The target is the WH1 domain of Suppressor of Mek1 from Dictyostelium discoideum: MEPLRKRVKVYQLDNSGKWDDKGTGHVSCIYVDALCAMGLIVRSESDNSVILQTRLSAEDIYQKQQDSLIVWTEPDSQLDLALSFQDSLGCQDIWENILQY

The starting binder is a nanobody, numbered sequentially along its chain: DVQLVESGGGLVQPGGSLRLSCAASGFTFSSYNMGWFRQAPGKEREFIGAISSSGGLTYYAVSEKGRFTISRDNSKNTLYLQMNSLRPEDTAVYYCAALKDFLKLGDEDEYAYWGQGTLVTVSS

Predicted starting complex, target first:
């Protein structure tokens, strides 16, 4: 069986209040040299492009919703973003990484 | 029997404030995300904002930025809309509505339950 734990859809809230699907990929919580910090990276499962790269904030800006969503507002851009996990265990794993900061 | 009942509407002068309430019954209020909508005469119903089921997240339409605050009290099964700095163009019937799927909060066709509305008139 293919491990689907880290599989997510990335959503961005638009100005009309609708969540826009930015694509499906796999999320990692890793140190990112370009950011000089821990970050969340989502790579597209279709072409391996980066759908999302964001620095983990030391602030408690993240919220877990309905056991399968992680939602936050980017500090710099003020964009509202969400990760929708296929597997709630994956959501919990990423959430626990976030709580370390 | 599901009910959402808005109250607190009325006549208010420009620059004034008003707090709307939405009382819920007949369903598990704390498991639903909630939205506020409004409809001015002759216009399409428009999304004002929404609040997550726990109350931890709120989202507002860009046009309402900084003037309106949504809150909820799950122990009282009540949703609130605080409106400040009211303008004549805020005159409308205001509706609360309940939504299960957080990712659909701006999609009015996905809201399962609707209130009857409360009229807010902003006029000198």
């Amino acid at each position: 069986m293919e491990p689907l734990r880290k599989r997510v859809k990335v959503y961005q809230l638009d100005n009309s209040g609708k969540w826009d699907d930015k694509g499906t990929g796999h999320v990692s919580c890793i140190y990112v040299d370009a950011l000089c910090a821990m970050g969340l990276i989502v790579r597209s499962e279709s072409d391996n492009s980066v759908i999302l790269q964001t620095r983990l904030s030391a602030e408690d800006i993240y919220q877990k919703q309905q056991d399968s969503l992680i939602v936050w507002t980017e500090p710099d851009s003020q964009l509202d973003l969400a990760l929708s996990f296929q597997d709630s265990l994956g959501c919990q794993d990423i959430w626990e990484n976030i709580l370390q900061y | 029997d599901v009910q959402l009942v808005e109250s607190g509407g009325g006549l208010v002068q420009p620059g004034g404030s008003l707090r709307l309430s939405c009382a819920a019954s007949g369903f598990t209020f704390s498991s639903y995300n909630m939205g506020w909508f409004r409809q001015a005469p002759g216009k399409e119903r428009e999304f004002i904002g929404a609040i997550s089921s726990s109350g931890g997240l709120t989202y507002y339409a860009v046009s309402e930025k900084g003037r309106f605050t949504i809150s909820r009290d799950n122990s009282k099964n009540t949703l609130y809309l605080q409106m400040n700095s009211l303008r004549p163009e805020d005159t409308a019937v205001y509706y609360c509505a309940a939504l299960k799927d957080f990712l659909k909060l701006g999609d009015e066709d996905e809201y399962a339950y609707w209130g009857q509305g409360t009229l807010v008139t902003v006029s000198s």

All structures here are predictions, and every binding outcome is inferred from them rather than measured.

## Variant 1

Q: In the binder's CDR3, K100 hydrogen-bonds through its backbone to target Q66. What does K to L at position 100 do?

A: Predicted affinity is about the same, so the starting design remains the incumbent. L100 keeps the bond, and binder F102 gains contact with target Q65. A backbone interaction probably has little need of the lysine side chain.

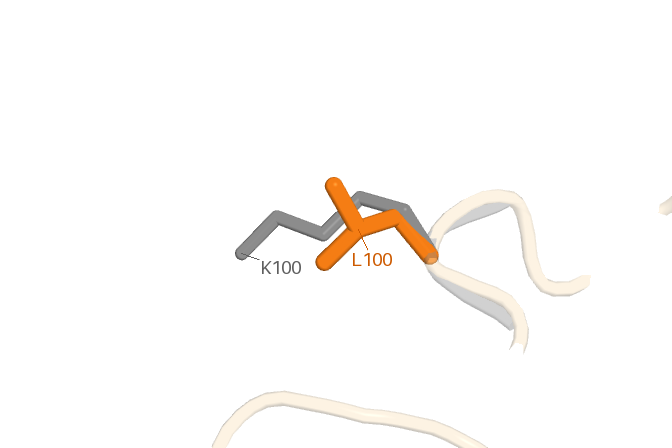
K to L at position 100, with the old side chain gray and the new one orange; target residues, blue in close-ups, are too distant to appear here. In every panel, a dashed line is a polar contact in that particular model; the discussion ignores those that don't recur across predictions.

## Variant 2

Q: Binder S52 and G56 in CDR2 graze target Q63 or Q65, while L105 in CDR3 brushes target G17 and W19. How do S to I at position 52, G to R at position 56 and L to Q at position 105 fare together?

A: The variant is predicted to bind more tightly and becomes the incumbent. I52 rests against target Q65, which binder L57 leaves, and R56 lies against target Q63. Q105 meets target W19 and hydrogen-bonds to the backbone of G17, while framework V62 gains a backbone bond with target N15. Turning glancing contacts into firm ones likely helps, though no single mutation can be credited.

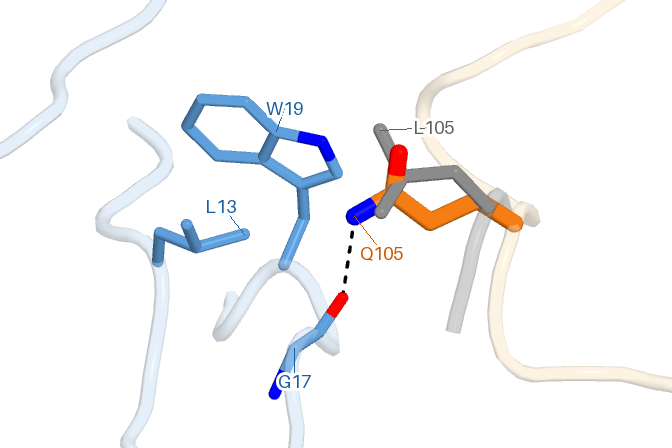
L to Q at position 105, with target L13, G17 and W19.

## Variant 3

Q: Binder K100 still bonds through its backbone to target Q66. What does K to L at position 100 do in this new background?

A: Predicted binding is essentially unchanged, and the incumbent stays. L100 has no stable partner, binder R56 loses target Q63, and binder L57 loses target V71. These losses do not explain the even result.

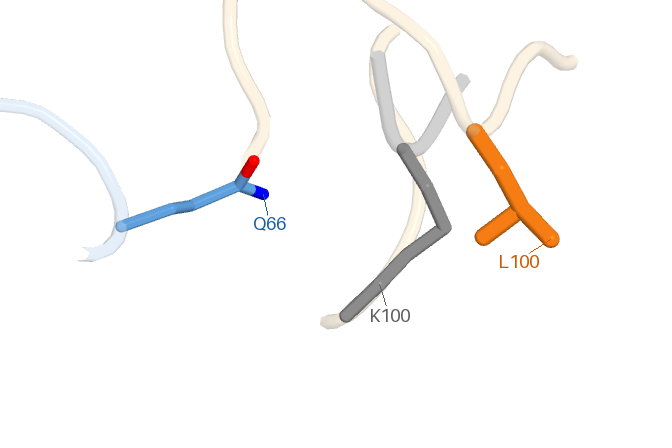
K to L at position 100, with target Q66.

## Variant 4

Q: Binder R56 contacts target Q63, K100 bonds to target Q66, and Q105 engages target G17 and W19. What follows from R to G at position 56, K to T at position 100 and Q to L at position 105?

A: Predicted affinity is far lower, and the mutations are dropped. The binder cannot be placed reliably, so its new contacts are unknown. Undoing two mutations from variant 2 plausibly loosens both CDR2 and CDR3, although threonine may also contribute.

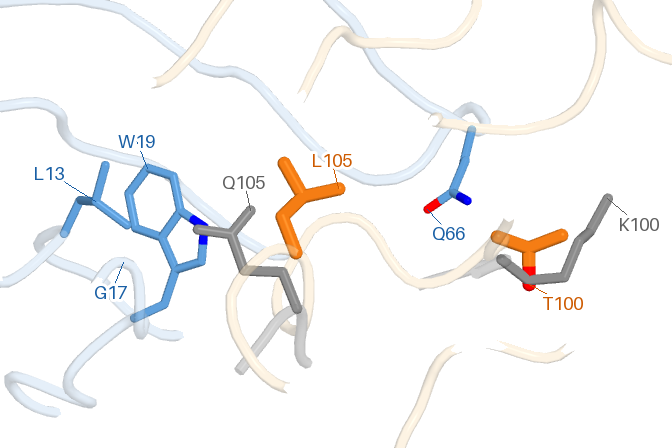
Q to L at position 105 and K to T at position 100, with target L13, G17, W19 and Q66.

## Variant 5

Q: In CDR2, L57 lies against target Q63 and V71, and Y59 against target L13, W19 and D80. In CDR3, L103 meets target Y11, W19 and L69. What happens with L to D at position 57, Y to L at position 59 and L to N at position 103?

A: This variant is predicted to bind far more weakly and is set aside. No dependable binding mode emerges. Polar groups are costly to bury against a largely hydrophobic surface, and losing the tyrosine ring may add to that cost.

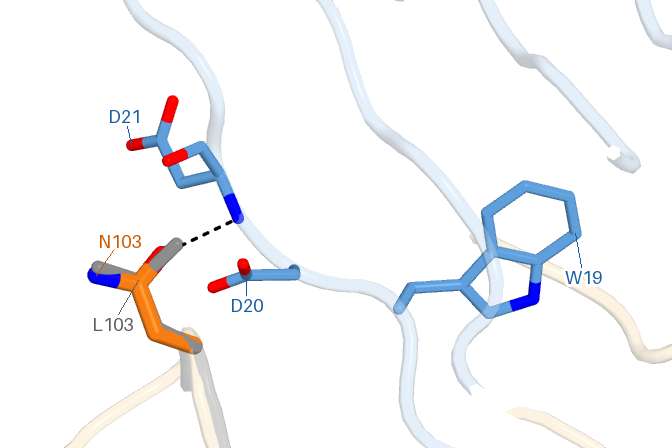
L to N at position 103, with the old binder overlaid on the new pose and target W19, D20 and D21 drawn.

## Variant 6

Q: Binder I52 touches target Q65, Y59 covers target L13, W19 and D80, and K100 bonds to target Q66. What is the effect of I to S at position 52, Y to W at position 59 and K to N at position 100?

A: The combination is computed to be strongly unfavorable, so the incumbent stands. The modelled complex is too uncertain to read. Serine may give up useful packing and tryptophan may crowd the tyrosine's site, but the three effects cannot be separated.

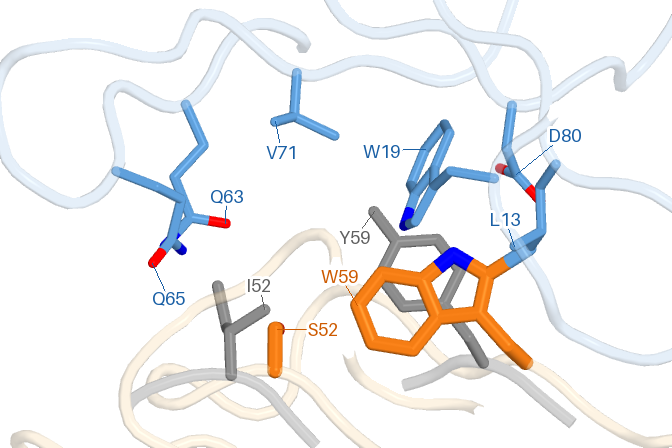
Y to W at position 59 and I to S at position 52, with target L13, W19, Q63, Q65, V71 and D80.

## Variant 7

Q: F102 in CDR3 sits among target W19, Q65, L69 and V71, and its backbone hydrogen-bonds to W19. How does F to N at position 102 fare?

A: It is predicted to bind far worse, and phenylalanine stays. This one mutation leaves the binder without a reliable placement, suggesting that a small polar amide cannot replace nonpolar packing on this patch.

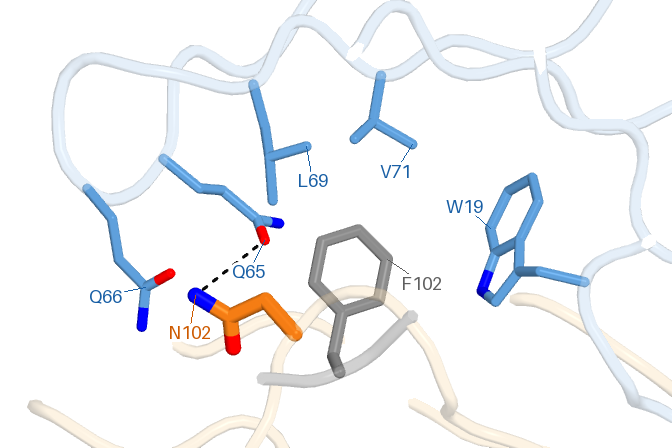
F to N at position 102, with target W19, Q65, Q66, L69 and V71.

## Variant 8

Q: Binder R56 rests against target Q63. What does R to H at position 56 do?

A: Predicted affinity is lower, and arginine is retained. The resulting geometry is uncertain. Histidine is shorter and mostly uncharged, so it may lack the reach or charge that suits this site.

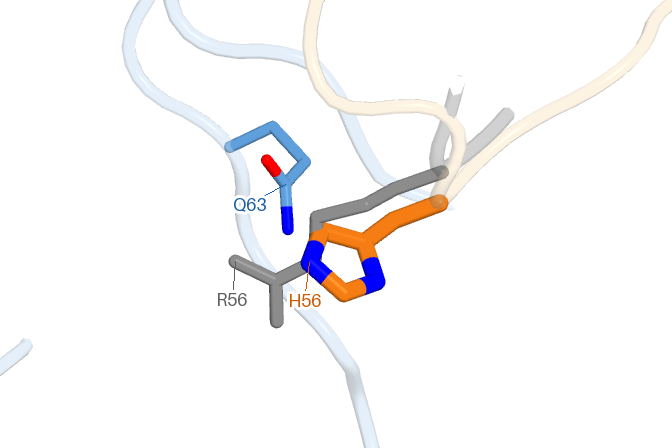
R to H at position 56, with target Q63.

## Variant 9

Q: Binder F102 contacts target W19, Q65, L69 and V71. What happens with F to L at position 102?

A: Predicted affinity is far higher, making this the incumbent. L102 keeps the backbone bond to target W19 and fits against L69 and V71, while binder Q105 gains a hydrogen bond to target W19. Taken with variant 7, this suggests that the site needs a hydrophobic group, and that leucine lets the loop settle better than a bulky ring does.

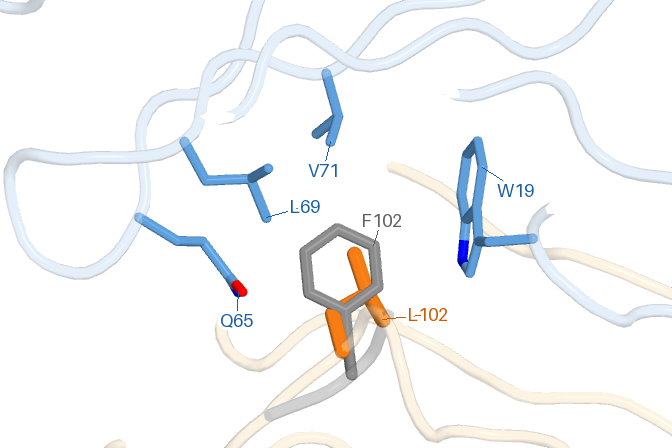
F to L at position 102, with target W19, Q65, L69 and V71.

## Variant 10

Q: S53 in CDR2 hydrogen-bonds to target Q65, whereas L99 and K104 in CDR3 have no lasting target contact. What comes of S to T at position 53, L to I at position 99 and K to R at position 104?

A: The set is computed to be roughly neutral and is not carried forward. T53 keeps the bond, and I99 and R104 remain unengaged, as might be expected of conservative mutations. Binder R56 loses a hydrogen bond that it makes in the incumbent to the backbone of target D60, with no evident net cost.

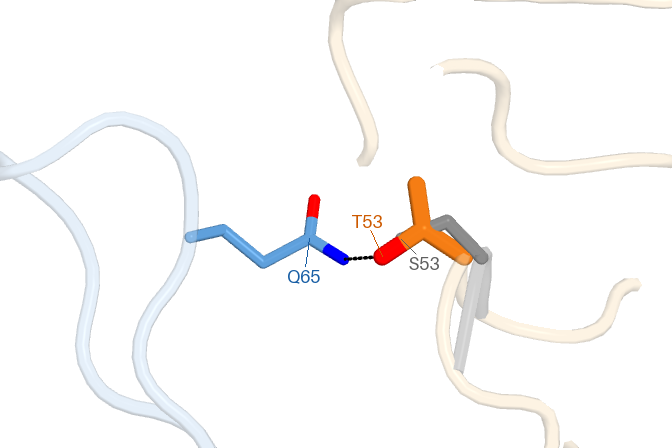
S to T at position 53, with target Q65.

## Variant 11

Q: Within CDR3, K100 bonds through its backbone to target Q66, G106 skims target K18, and A112 has no regular partner. How do K to L at position 100, G to A at position 106 and A to D at position 112 fare?

A: The variant is predicted to bind better and takes over as incumbent. A106 now packs against target K18, L100 only brushes target Q65 and Q66, and D112 makes no stable contact. Since the mutation at 100 is neutral in variants 1 and 3, alanine's added packing or stiffer backbone is a plausible cause, but it is not isolated.

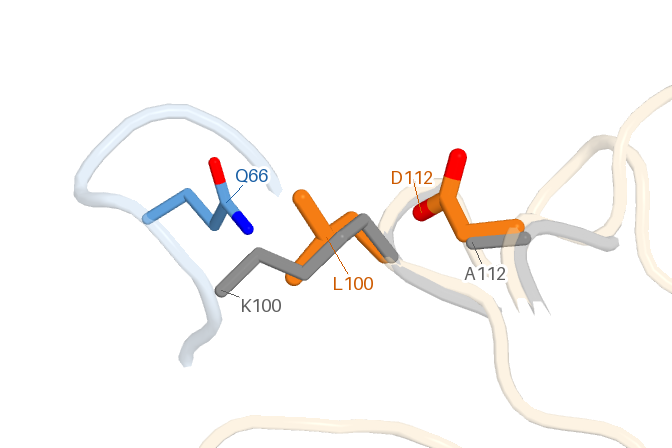
K to L at position 100 and A to D at position 112, with target Q66.

## Variant 12

Q: Binder R56 engages target D60 and Q63, L103 lies on target Y11, W19 and L69, and Q105 meets target G17 and W19. What results from R to G at position 56, L to F at position 103 and Q to P at position 105?

A: Binding is predicted to be much weaker, and the incumbent holds. There is no trustworthy arrangement to inspect. Glycine and proline cannot supply the old side-chain hydrogen bonds to the target backbone, and proline may also distort CDR3.

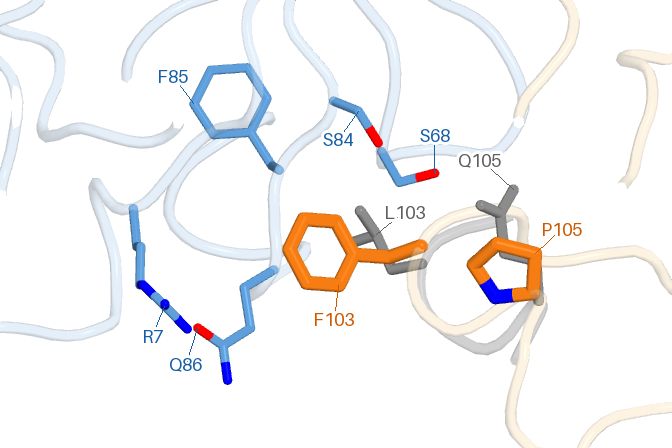
L to F at position 103 and Q to P at position 105, with the old binder overlaid on the new pose and target R7, S68, S84, F85 and Q86 drawn.

## Variant 13

Q: Binder I52 now rests on target Q63, R56 reaches target D60 and Q63, and L103 covers target Y11, W19 and L69. What about I to S at position 52, R to G at position 56 and L to F at position 103?

A: Together they are computed to be highly unfavorable and are discarded. F103 keeps leucine's partners and adds target A82 and S84, but S52 and G56 make only faint contact. Nearby hydrogen bonds shift: binder S53 moves from target Q65 to Q66, binder S54 moves from target Q63 to Q65, and N33 in CDR1 loses target Q65. Disruption around CDR2 may outweigh the ring's extra contacts, or the ring may itself fit poorly.

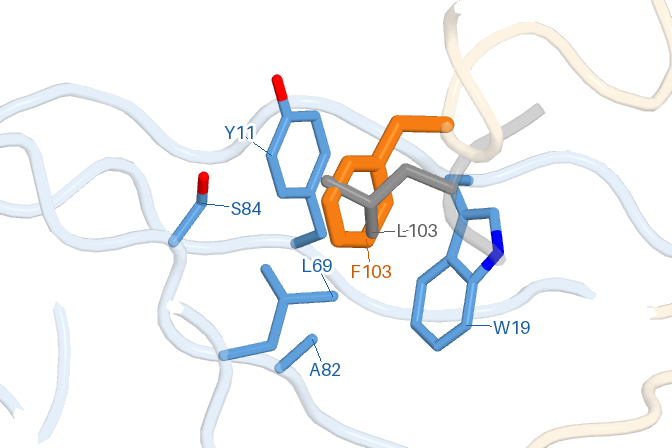
L to F at position 103, with target Y11, W19, L69, A82 and S84.

## Variant 14

Q: Binder Y59 contacts target L13, W19 and D80, L100 grazes target Q65 and Q66, and Q105 engages target G17 and W19. What do Y to N at position 59, L to N at position 100 and Q to M at position 105 do?

A: Predicted affinity is much lower, so none is kept. The binder's position is unresolved. Losing both the aromatic ring at 59 and the hydrogen-bonding amide at 105 probably weakens the hold around target W19.

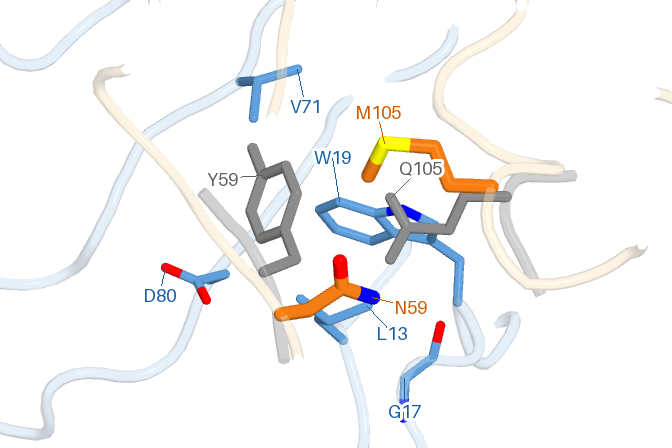
Y to N at position 59 and Q to M at position 105, with target L13, G17, W19, V71 and D80.

## Variant 15

Q: Binder R56 bonds to the backbone of target D60 and lies along Q63. What does R to G at position 56 do alone?

A: The variant is predicted to bind more weakly, and arginine stays. G56 has no persistent contact, and binder I52 picks up target Q65. The lost arginine contacts likely explain the decline. It is milder than in variants 12 and 13, suggesting that their other mutations also do harm.

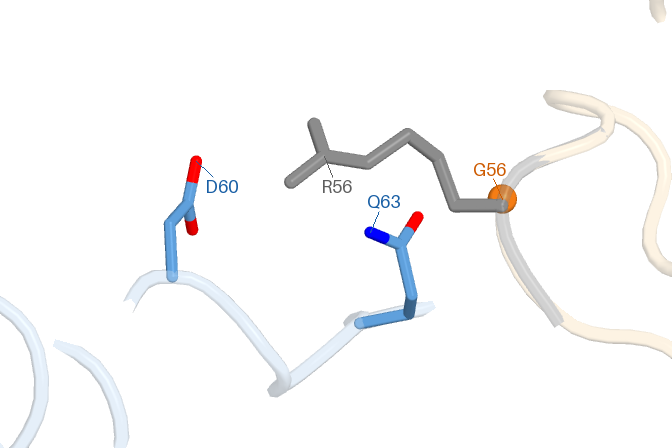
R to G at position 56, with target D60 and Q63.

## Variant 16

Q: Binder N33 hydrogen-bonds to target Q65, R56 engages target D60 and Q63, and A106 touches target K18. How do N to F at position 33, R to T at position 56 and A to Q at position 106 fare?

A: This design is predicted to bind much worse, leaving the incumbent in place. No credible complex is obtained. Threonine lacks arginine's reach, phenylalanine cannot make asparagine's side-chain bond, and glutamine may crowd target K18. Any of these could contribute.

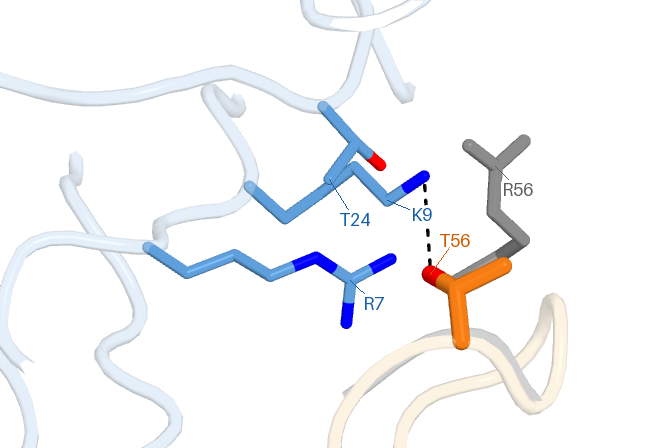
R to T at position 56, with the old binder overlaid on the new pose and target R7, K9 and T24 drawn.

## Variant 17

Q: S54 in CDR2 hydrogen-bonds to target Q63. What follows from S to Y at position 54?

A: The mutation is computed to be unfavorable and is not adopted. Y54 bonds to the backbone of target K64 instead, binder R56 leaves target Q63, and binder L102 loses its backbone bond to target W19. The large ring may nudge the binder enough to disturb both loops.

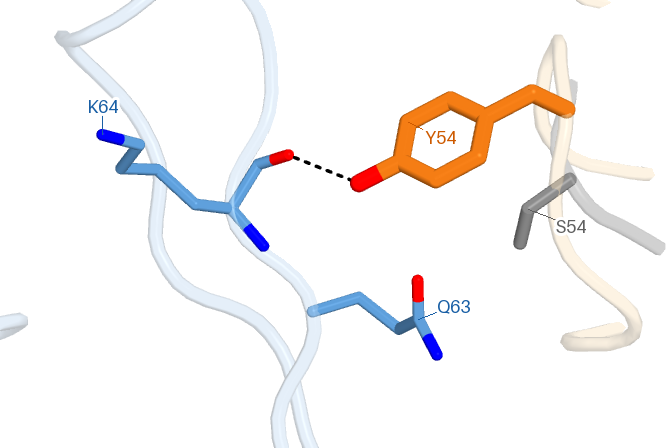
S to Y at position 54, with target Q63 and K64.

## Variant 18

Q: Binder Q105 bonds to the backbone of target G17 and leans on W19. What does Q to I at position 105 do?

A: Predicted affinity is lower, so glutamine remains. I105 only skims target L13, G17 and W19, although binder I52 gains target Q65 and binder R56 and L57 gain target I61. The site appears to favor an amide that can reach the target backbone over a purely hydrophobic group.

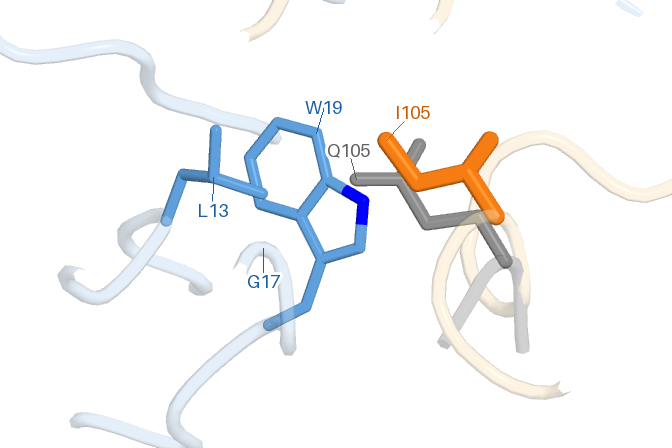
Q to I at position 105, with target L13, G17 and W19.

## Variant 19

Q: Binder S53 bonds to target Q65, L57 sits against target Q63 and V71, and L100 brushes target Q65 and Q66. What happens with S to T at position 53, L to R at position 57 and L to K at position 100?

A: The variant is predicted to bind worse, and the incumbent is kept. R57 hydrogen-bonds to target T73 and the backbone of I61 while contacting Q63 and W72. K100 regains its backbone bond to target Q66. However, T53 scarcely reaches target Q65, and binder S54 and L102 lose their bonds to target Q63 and W19, respectively. The mutations at 53 and 100 seem benign in earlier backgrounds, so R57 is the likeliest cause, perhaps forming its contacts at the expense of existing ones.

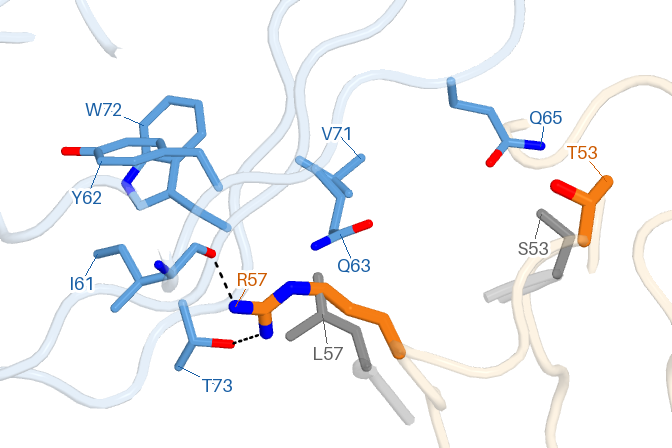
L to R at position 57 and S to T at position 53, with target I61, Y62, Q63, Q65, V71, W72 and T73.

## What the predictions favor

The best design overall is variant 11, which includes the mutations of variants 2 and 9 and is predicted to bind far more tightly than the start: DVQLVESGGGLVQPGGSLRLSCAASGFTFSSYNMGWFRQAPGKEREFIGAIISSGRLTYYAVSEKGRFTISRDNSKNTLYLQMNSLRPEDTAVYYCAALLDLLKQADEDEYDYWGQGTLVTVSS

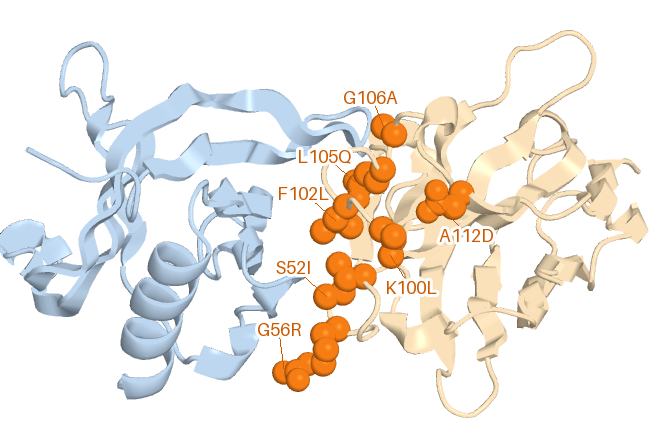
The final complex, with the target pale blue, the binder pale orange and side chains that differ from the start as orange spheres.

The predictions favor well-fitted hydrophobic packing around target W19 and L69. In the confidently modelled final interface, binder L102 contacts target L69 and bonds through its backbone to W19, binder L103 covers target Y11, W19 and L69, and binder Y59 covers target L13, W19 and D80. The clearest evidence is at 102, where leucine is strongly preferred to phenylalanine, and phenylalanine to asparagine. Support for Y59 and L103 comes from their contacts and from combined mutations.

Around that core, the predictions favor long polar side chains that reach the target backbone: binder Q105 to target G17, and binder R56 to target D60, each supported by single mutations. Small polar residues at binder positions 33, 53 and 54 bond to target Q63 or Q65, while binder I52 and L57 add packing on Q63. Binder A106 fits against target K18, framework F47, A61 and V62 meet the target stretch from N15 to G17, and binder position 100 accepts lysine or leucine.

The predictions argue against a small polar residue at binder position 102, a shorter side chain at 56, a bulky ring at 54 and loss of the amide at 105. They also disfavor variants whose larger side chains win new contacts while the existing hydrogen bonds to target Q63, Q65 and W19 come apart.